User: The starting design is an antibody Fv against a DUF192 domain-containing protein from Alphaproteobacteria.

Target: MQRVAVAFVVMLTASLSATAAEVQPLEIVTKSGVHVFSVEMAKTEQERATGLMYRKELAEGRGMLFDFSPEQQVSMWMKNTFIPLDMIFIRSDGRILRIAENTEPHSEKIISSGGLAKGVLEVIGGTARKYGIQAGDRVAHPLFGTR

Starting design: VH: EVQLVESGGGLVQPGGSLRLSCAASGFTLSFYWMNWVRQAPGKGLEWVGEIKSKEDGYTTHYAESVKGRFTISRDDSKNSLYLQMNSLKTEDTAVYYCARLTHIPGRVIGNIGSLDPWGQGTTVTVSS VL: DIVMTQTPLSLSVTPGQPASISCKSSQSLVNKHGFTLLNWVLQKPGQSPQRLIYEVSNRFSGVPDRFSGSGSGTDFTLKISRVEAEDVGVYYCMQSLEYPTFGQGTKLEIK

Modelled complex:
């Protein structure tokens, strides 16, 4: 009885949280080609506040797109974040404003957009380098009106 | 659609007690720090106290003028905030507002320390 | 307690003219992360307070761009470039570096 409740409560709460997550395709157009990601959306203040905290892994080709509508200055950090991430700050027109590559897990250093961003894409650290993703590259996603 | 509605104000004699309620709607109360702020007739705004979020352990803090006499509590399952006021003084006469801190602590930094929304207020009159 | 001091306490302005309100804090409002936790709040006649500006200079959604905030450290200013009738009310600066404390308020009236 209790072992079923303990294990299944953990699984049930995790699955309920997971079923609330919205996943959408996102494309990044680079000099080396088009790269496709499947991203979870963080649209509410609570979803953005949680972000990818406590995740033990993030598969290549997966990510999280934070919706900061309307466009604003964005500051984030890696508090309670166990995996290294590339943070990709994106303007309202879908152009990449800045990339903070391979951010340090658990770090409380402030990482700022350095300008107005409408979205932040987080992917596993090293992704931008692997695919040659750079500032100025175009992100295709409905958030930016580019799809 | 985010709203706060205070209730429970009224007339009370010095030394008496009163309990105010604040009903929240349109947001999940447990994520937010909540505040009570008061405004004496013809005067400015005065912070009364806070209660922190579930994640921050529901800890409370009070202005010196009310410490030991006022108690803030919350019932997140009812999306409600409370202010228990004991040993009331004439100086406690005011409109009492509940107000939400606008930021949930987490991955995003900024917009910390603003109060929004505010309730419509409830009037407490302490008079003999 | 961090003391917030506003000047002037009352301001009467002809419609279309600018207004400026000063706020001084008894200590720096910069937190350990470099954010300056100074806010402006407006209370219109007969209404509850409402948000206006956060972190010195950032307008909340729906706040007209004729409102602007500036300052650093302990000295802050709220400006209204062209006062309109809907702007009447009492303006408060508020710090949130610690438990919130408010300035005395500045009553803005139309002449």
């Amino acid at each position: 009885m209790q072992r079923v409740a303990v294990a299944f409560v953990v699984m049930l709460t995790a699955s309920l949280s997971a079923t609330a997550a919205e996943v959408q395709p996102l494309e990044i157009v680079t000099k080396s080609g088009v790269h496709v990601f499947s991203v979870e959306m963080a649209k509410t203040e609570q979803e953005r506040a949680t972000g990818l905290m406590y995740r033990k892994e993030l598969a290549e080709g997966r990510g999280m797109l934070f919706d900061f509508s309307p466009e604003q200055q964005v500051s984030m950090w890696m508090k309670n974040t166990f995996i290294p991430l590339d943070m990709i700050f994106i303007r309202s027109d879908g152009r990449i404003l800045r990339i903070a590559e391979n951010t340090e897990p658990h770090s409380e250093k402030i990482i700022s957009s350095g300008g107005l961003a409408k979205g932040v894409l987080e992917v596993i650290g090293g992704t931008a380098r692997k695919y040659g993703i750079q500032a100025g590259d175009r992100v295709a996603h409905p958030l930016f009106g580019t799809r | 659609e985010v709203q706060l509605v205070e209730s429970g104000g009224g007339l009370v004699q010095p030394g008496g007690s009163l309990r105010l309620s604040c009903a929240a709607s349109g947001f999940t109360l447990s994520f937010y720090w909540m505040n009570w702020v008061r405004q004496a007739p013809g005067k400015g705004l005065e912070w009364v106290g806070e209660i922190k979020s579930k994640e921050d352990g529901y800890t409370t803090h009070y202005a010196e003028s009310v410490k030991g006499r006022f108690t803030i509590s919350r019932d997140d399952s009812k999306n409600s905030l409370y202010l228990q006021m004991n040993s009331l003084k004439t100086e406690d006469t005011a409109v009492y507002y509940c107000a939400r801190l606008t930021h949930i602590p987490g991955r995003v930094i900024g917009n910390i320390g603003s109060l929004d929304p505010w309730g419509q207020g409830t009037t407490v009159t302490v008079s003999s | 307690d961090i003391v917030m001091t506003q000047t002037p306490l009352s301001l009467s302005v002809t419609p279309g003219q600018p207004a400026s309100i000063s706020c001084k804090s008894s200590q720096s409002l910069v937190n350990k992360h470099g954010f300056t936790l100074l806010n402006w709040v407006l209370q219109k006649p007969g209404q509850s307070p409402q948000r206006l500006i956060y972190e010195v200079s950032n307008r909340f959604s729906g706040v007209p761009d004729r409102f602007s905030g500036s300052g650093s450290g302990t000295d802050f200013t709220l400006k209204i470039s062209r006062v309109e009738a809907e702007d009447v009310g009492v303006y408060y600066c508020m710090q949130s570096l610690e438990y919130p404390t408010f300035g005395q308020g500045t009553k803005l009236e139309i002449k």

How does it sit?

Model: Heavy-chain CDR-H3 lies along target Ser75 to Trp77, making backbone hydrogen bonds. Heavy-chain Phe31 and Tyr32 meet a target helix at Gln46 and Glu45, while light-chain His33 and Phe35 rest against target Ile110. Numbering is sequential along each chain. All structures and binding outcomes here are computed, not measured. Each candidate is compared with the template, the best design so far.

User: Does heavy-chain p.Ile109His enhance affinity over the template?

Model: No, predicted affinity is greatly diminished. Isoleucine pairs its backbone with target Ser75 and lies against that residue, Met76, Trp77 and Ile110. Polar histidine may suit this largely greasy surface poorly, but the candidate cannot be placed reliably.

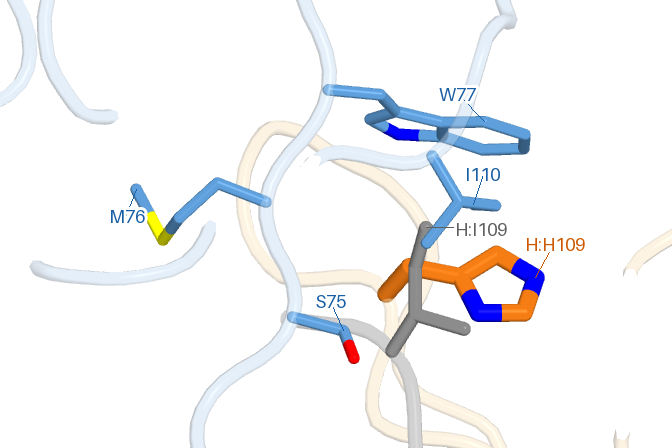
Heavy-chain p.Ile109His, with the old side chain gray, the new one orange, and target Ser75, Met76, Trp77 and Ile110 blue. Only one of the repeated predictions is pictured each time, with dashes for its possible hydrogen bonds; some don't hold up in repeat predictions, and the text doesn't count them.

User: Would heavy-chain p.Gly106Val compromise the binder's hold?

Model: Yes, the predicted hold weakens. Glycine's backbone hydrogen-bonds to target Trp77. Valine's contacts are uncertain, though a branched side chain may hinder a loop shape that glycine adopts easily.

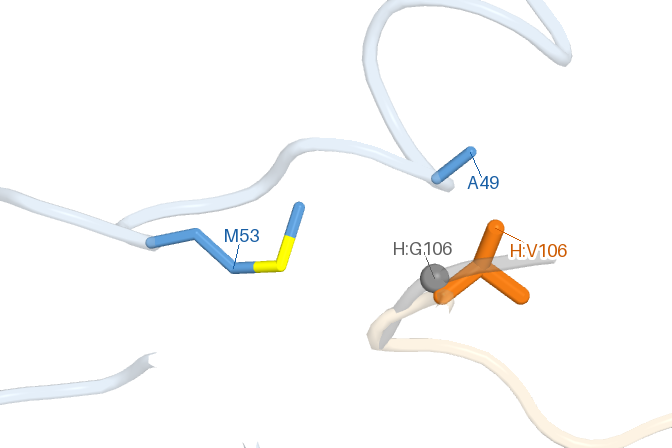
Heavy-chain p.Gly106Val beside target Ala49 and Met53.

User: Would heavy-chain p.Arg107Phe be preferred for engaging the target?

Model: No, the template is predicted to bind far better. Arginine pairs backbones with target Ala49 and Trp77, touches Met53 and Met76, hydrogen-bonds to Thr81 and forms a salt bridge with Glu122. No dependable placement emerges with phenylalanine, whose rigid ring may fit badly while offering no polar bonds.

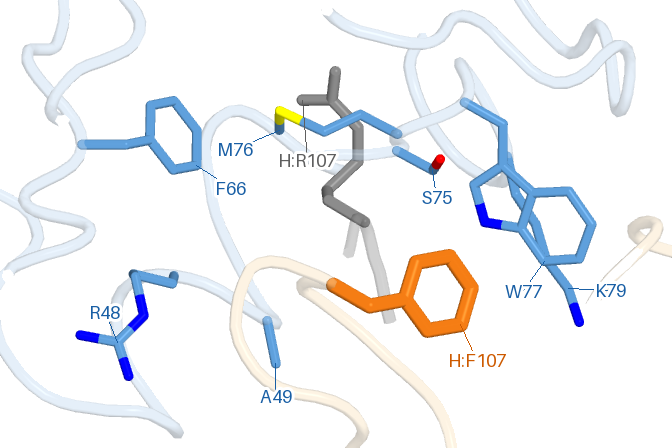
Heavy-chain p.Arg107Phe laid onto the template's pose, near target Ala49, Phe66, Met76 and Trp77.

User: Does heavy-chain p.Pro105Val enhance affinity?

Model: Yes, predicted affinity is enhanced, and this becomes the template. Both residues only graze target Ala49, so contacts do not explain the gain. The binder shifts, perhaps because removing proline's ring frees the loop to settle.

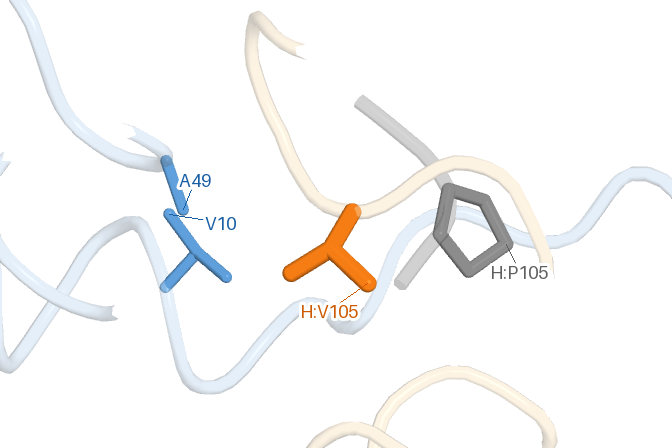
Heavy-chain p.Pro105Val with target Val10 and Ala49.

User: Would heavy-chain p.Arg107Glu loosen the hold?

Model: Yes, a severe loss is predicted. Backbone bonds to target Ala49 and Trp77 survive, but the salt bridge gives way to a negative charge beside Glu122. Repulsion probably outweighs the shifted pose's new bond to target Leu52 and the new contact between heavy-chain Val108 and target Phe66.

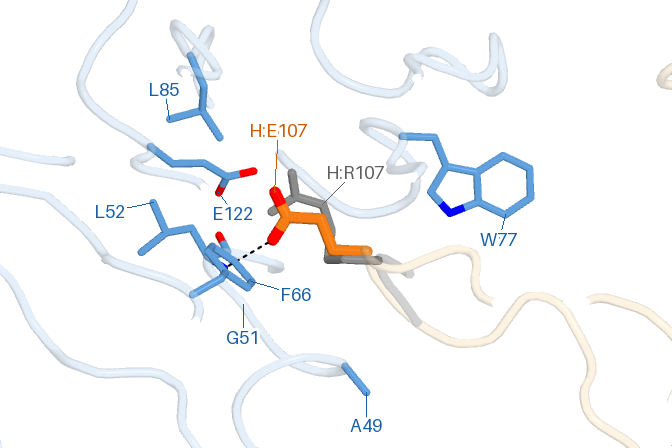
Heavy-chain p.Arg107Glu among target Ala49, Leu52, Trp77 and Glu122.

User: Would heavy-chain p.Arg107Met be preferred over the template?

Model: No, the template is expected to bind better. Methionine keeps the backbone pairing and touches target Gly51 and Met53, apparently too little to repay the lost bonds to Thr81 and Glu122.

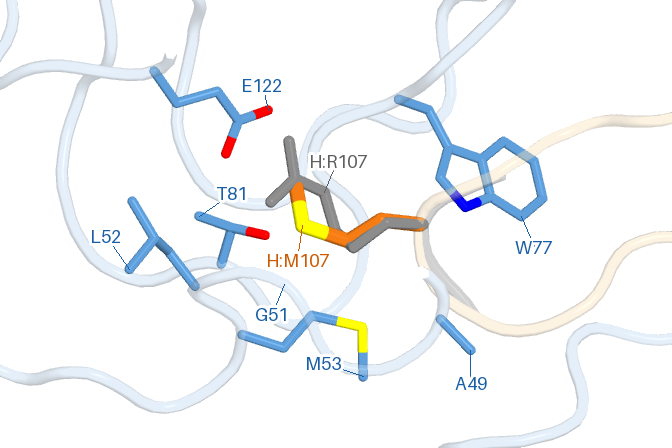
Heavy-chain p.Arg107Met with target Gly51, Met53, Thr81 and Glu122.

User: Does heavy-chain p.Val105Ile improve affinity?

Model: No, computed affinity is comparable, so valine stays. The longer isoleucine makes fuller contact with target Ala49, but that brings no clear benefit.

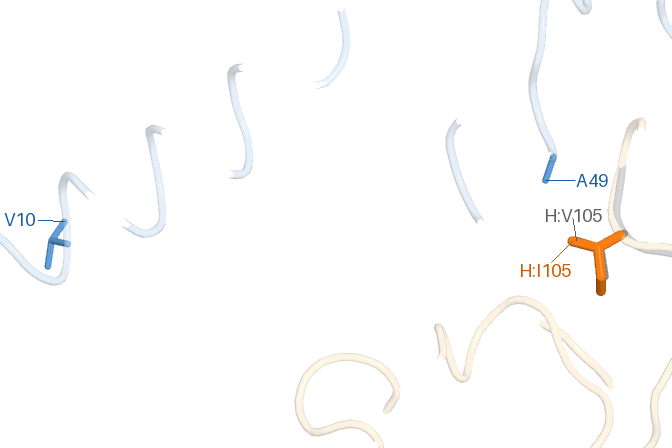
Heavy-chain p.Val105Ile near target Val10 and Ala49.

User: Would heavy-chain p.Val105Tyr compromise the hold?

Model: Yes, the modelled hold is weaker. Like valine, tyrosine only brushes target Ala49. The binder moves, possibly to accommodate the ring, and heavy-chain Tyr32 loses its packing against target Glu45.

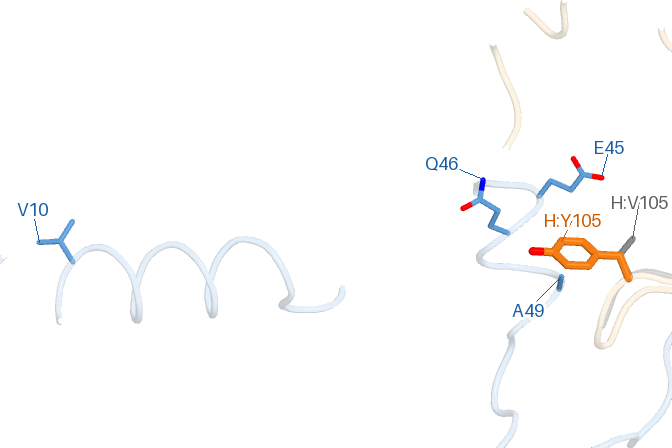
Heavy-chain p.Val105Tyr with target Val10, Glu45, Gln46 and Ala49.

User: Would heavy-chain p.Gly110Leu be preferred for engaging the target?

Model: Yes, it is predicted to bind better and is carried forward. Glycine has no lasting contact, whereas leucine reaches target Phe68, Gln72 and Val74. Covering this mostly nonpolar patch probably supplies the gain, although the pose shifts and heavy-chain Ile109 leaves target Ile110.

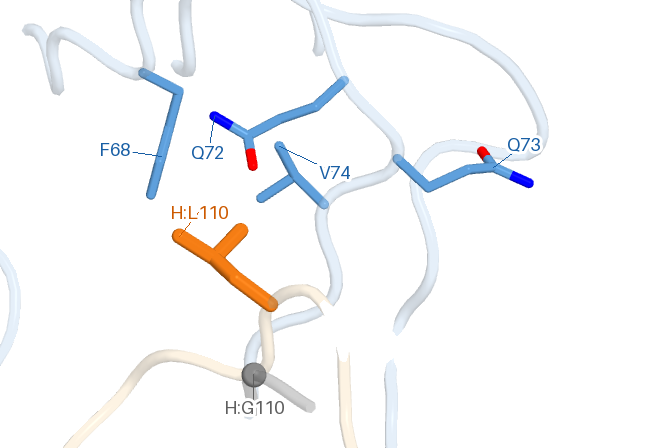
Heavy-chain p.Gly110Leu beside target Phe68, Gln72, Gln73 and Val74.

User: Does heavy-chain p.Arg107Tyr enhance affinity?

Model: No, predicted affinity is diminished. Tyrosine lies against target Met53, Phe66 and Met76 and hydrogen-bonds to Glu122, but loses arginine's salt bridge and the backbone pairing with Trp77. The ring may displace the loop: the pose changes, and the template's salt bridge between heavy-chain Glu55 and target Lys79 also disappears.

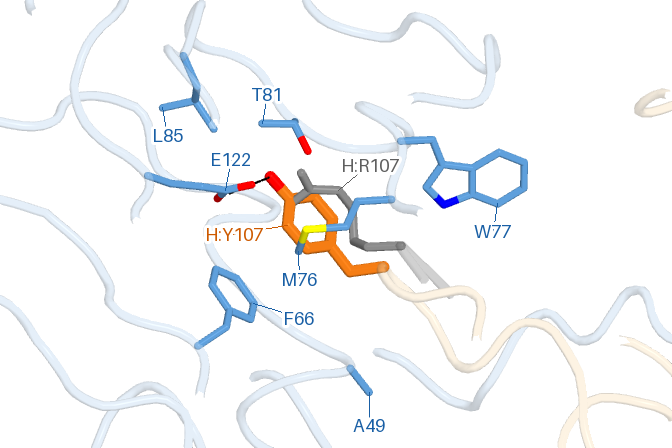
Heavy-chain p.Arg107Tyr among target Phe66, Met76, Trp77 and Glu122.

User: Would heavy-chain p.Ile109Asp weaken the hold?

Model: Yes, it is predicted to weaken greatly. Isoleucine still lies along target Ser75 and Met76, while the aspartate candidate has no trustworthy arrangement. Burying a charge there is probably costly, consistent with the histidine result.

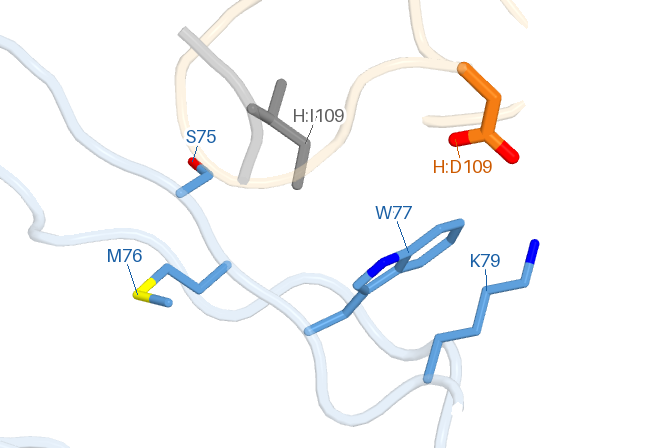
Heavy-chain p.Ile109Asp laid onto the template's pose, with target Ser75, Met76, Trp77 and Lys79.

User: Would heavy-chain p.Gly106Ile be favored over the template?

Model: No, the template is predicted to bind far better. Isoleucine keeps the backbone bond to target Trp77 and adds contact with Ala49, but the binder shifts. Heavy-chain Tyr32, Arg107 and Leu110 lose packing against target Glu45, Ala49 and Gln72, respectively. Branched bulk here seems to unsettle the wider interface.

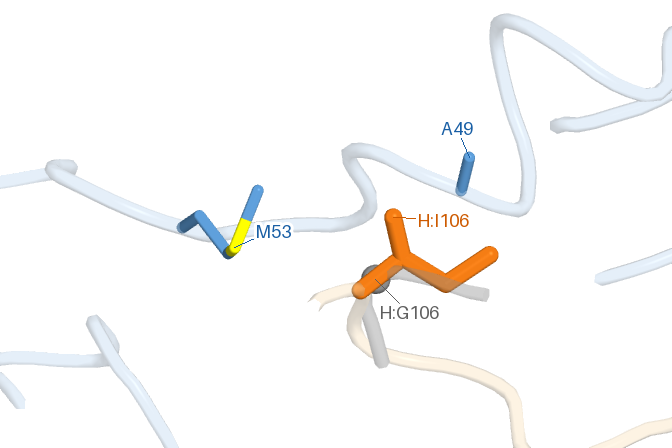
Heavy-chain p.Gly106Ile near target Ala49 and Met53.

User: Does heavy-chain p.Tyr32Lys raise affinity?

Model: No, computed affinity falls. Lysine trades tyrosine's hydrogen bond and packing with target Glu45 for a salt bridge. Heavy-chain Phe31 also loses target Ala49, and heavy-chain Glu55 loses target Lys79. The ring's fit apparently matters more here than pairing charges.

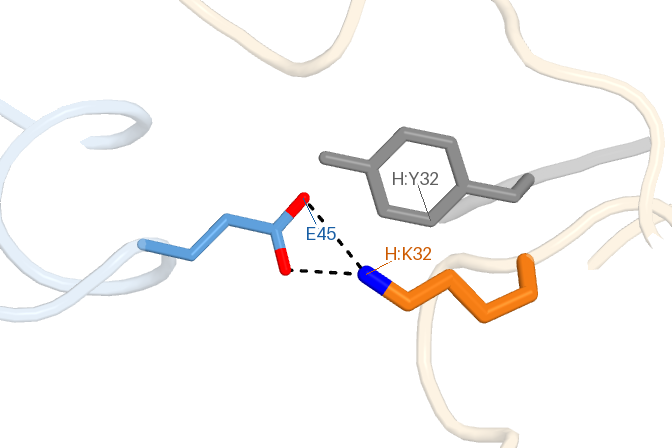
Heavy-chain p.Tyr32Lys beside target Glu45.

User: Would heavy-chain p.Leu110Arg compromise the hold?

Model: Yes, a weaker hold is expected. Arginine hydrogen-bonds to target Gln72, but gives up leucine's packing against Phe68, Gln72 and Val74 and brings positive charge near target Arg48. Both changes plausibly hurt, despite contacts regained elsewhere.

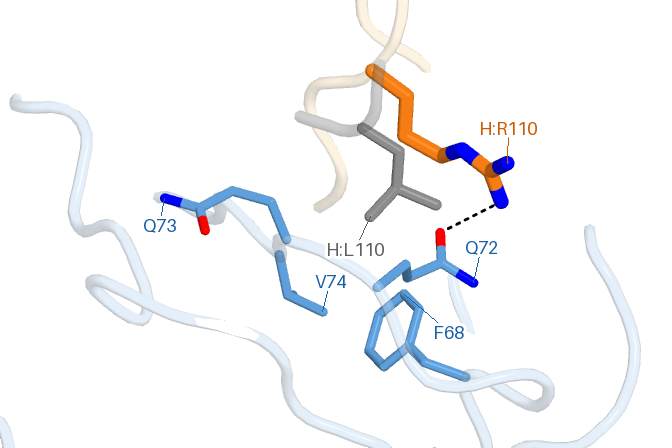
Heavy-chain p.Leu110Arg with target Phe68, Gln72, Gln73 and Val74.

User: Would heavy-chain p.Arg107Ile be preferred over the template?

Model: No, neither is predicted to bind better, so arginine stays. Isoleucine loses the bonds to target Thr81 and Glu122, yet preserves backbone pairing with Ala49 and Trp77 and nestles among Thr50, Met53, Phe66, Met76 and Trp77. Close nonpolar packing can apparently replace the salt bridge when the backbone stays paired.

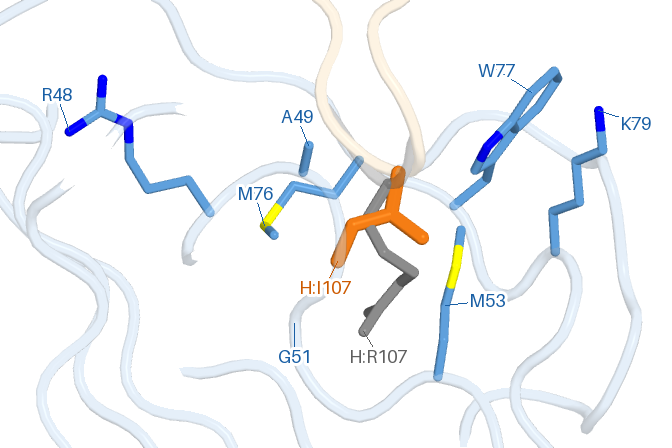
Heavy-chain p.Arg107Ile among target Ala49, Met53, Met76 and Trp77.

User: Does heavy-chain p.Thr102His enhance affinity?

Model: Yes, predicted affinity is greatly enhanced, and this becomes the template. Neither residue keeps contact with the target. Light-chain His33 regains target Trp77, while heavy-chain Phe31 and Glu55 lose target Ala49 and Lys79, respectively. These changes do not explain so large a gain; an effect on loop shape is one possibility.

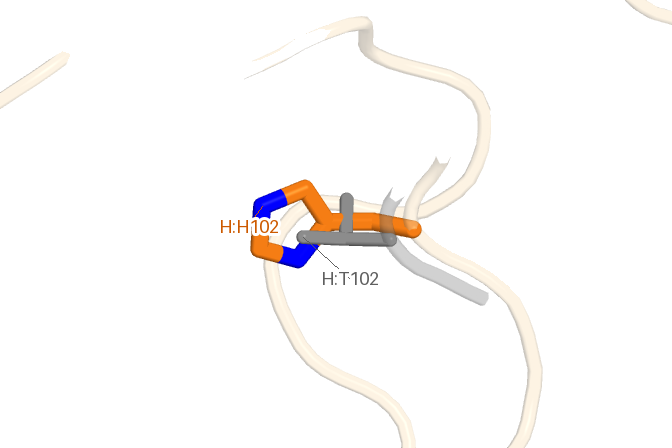
Heavy-chain p.Thr102His, with no target residue close enough to draw.

User: Would heavy-chain p.Val108Trp loosen the hold?

Model: Yes, the predicted hold loosens. Both side chains touch target Arg48 and Phe68, but tryptophan's bulk seems to disturb its neighbors. Heavy-chain Arg107 loses its bond to target Thr81 and its packing against Trp77, and heavy-chain Ile109 loses target Met76.

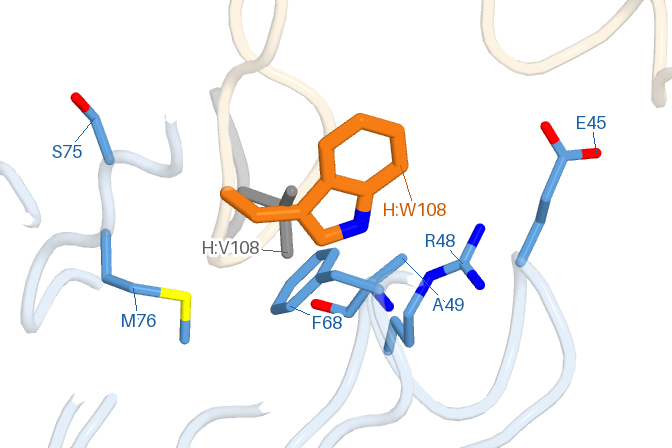
Heavy-chain p.Val108Trp near target Arg48, Phe68 and Met76.

User: Which design comes out best overall?

Model: The one combining heavy-chain p.Pro105Val, p.Gly110Leu and p.Thr102His. It is predicted to bind far better than the start, with a confidently modelled interface.

Final design: VH: EVQLVESGGGLVQPGGSLRLSCAASGFTLSFYWMNWVRQAPGKGLEWVGEIKSKEDGYTTHYAESVKGRFTISRDDSKNSLYLQMNSLKTEDTAVYYCARLHHIVGRVILNIGSLDPWGQGTTVTVSS VL: DIVMTQTPLSLSVTPGQPASISCKSSQSLVNKHGFTLLNWVLQKPGQSPQRLIYEVSNRFSGVPDRFSGSGSGTDFTLKISRVEAEDVGVYYCMQSLEYPTFGQGTKLEIK

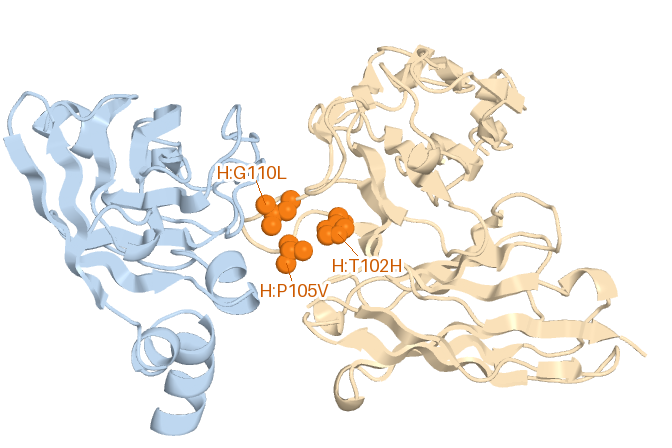
The whole final complex, with the target pale blue, the binder pale orange and the side chains that differ from the start as orange spheres.

User: What does this target want from a binder?

Model: The predictions favor a CDR-H3 whose backbone bonds to target Ala49, Ser75 and Trp77. On the heavy chain, that goes with glycine at 106, compact valine at 108, and nonpolar isoleucine and leucine at 109 and 110. Heavy-chain 107 suits either arginine reaching target Glu122 or a closely packed isoleucine. Valine or isoleucine at heavy-chain 105 and histidine at 102 seem to help indirectly. Around that loop, heavy-chain Thr28, Phe31 and Tyr32 engage target Glu45, and light-chain His33 and Phe35 cover target Ile110.

On the heavy chain, the predictions disfavor branched side chains at 106, large rings at 105, 107 and 108, polar or charged replacements at 109 and 110, and lysine at 32. At 107, they also argue against methionine and, more strongly, a negative charge facing target Glu122.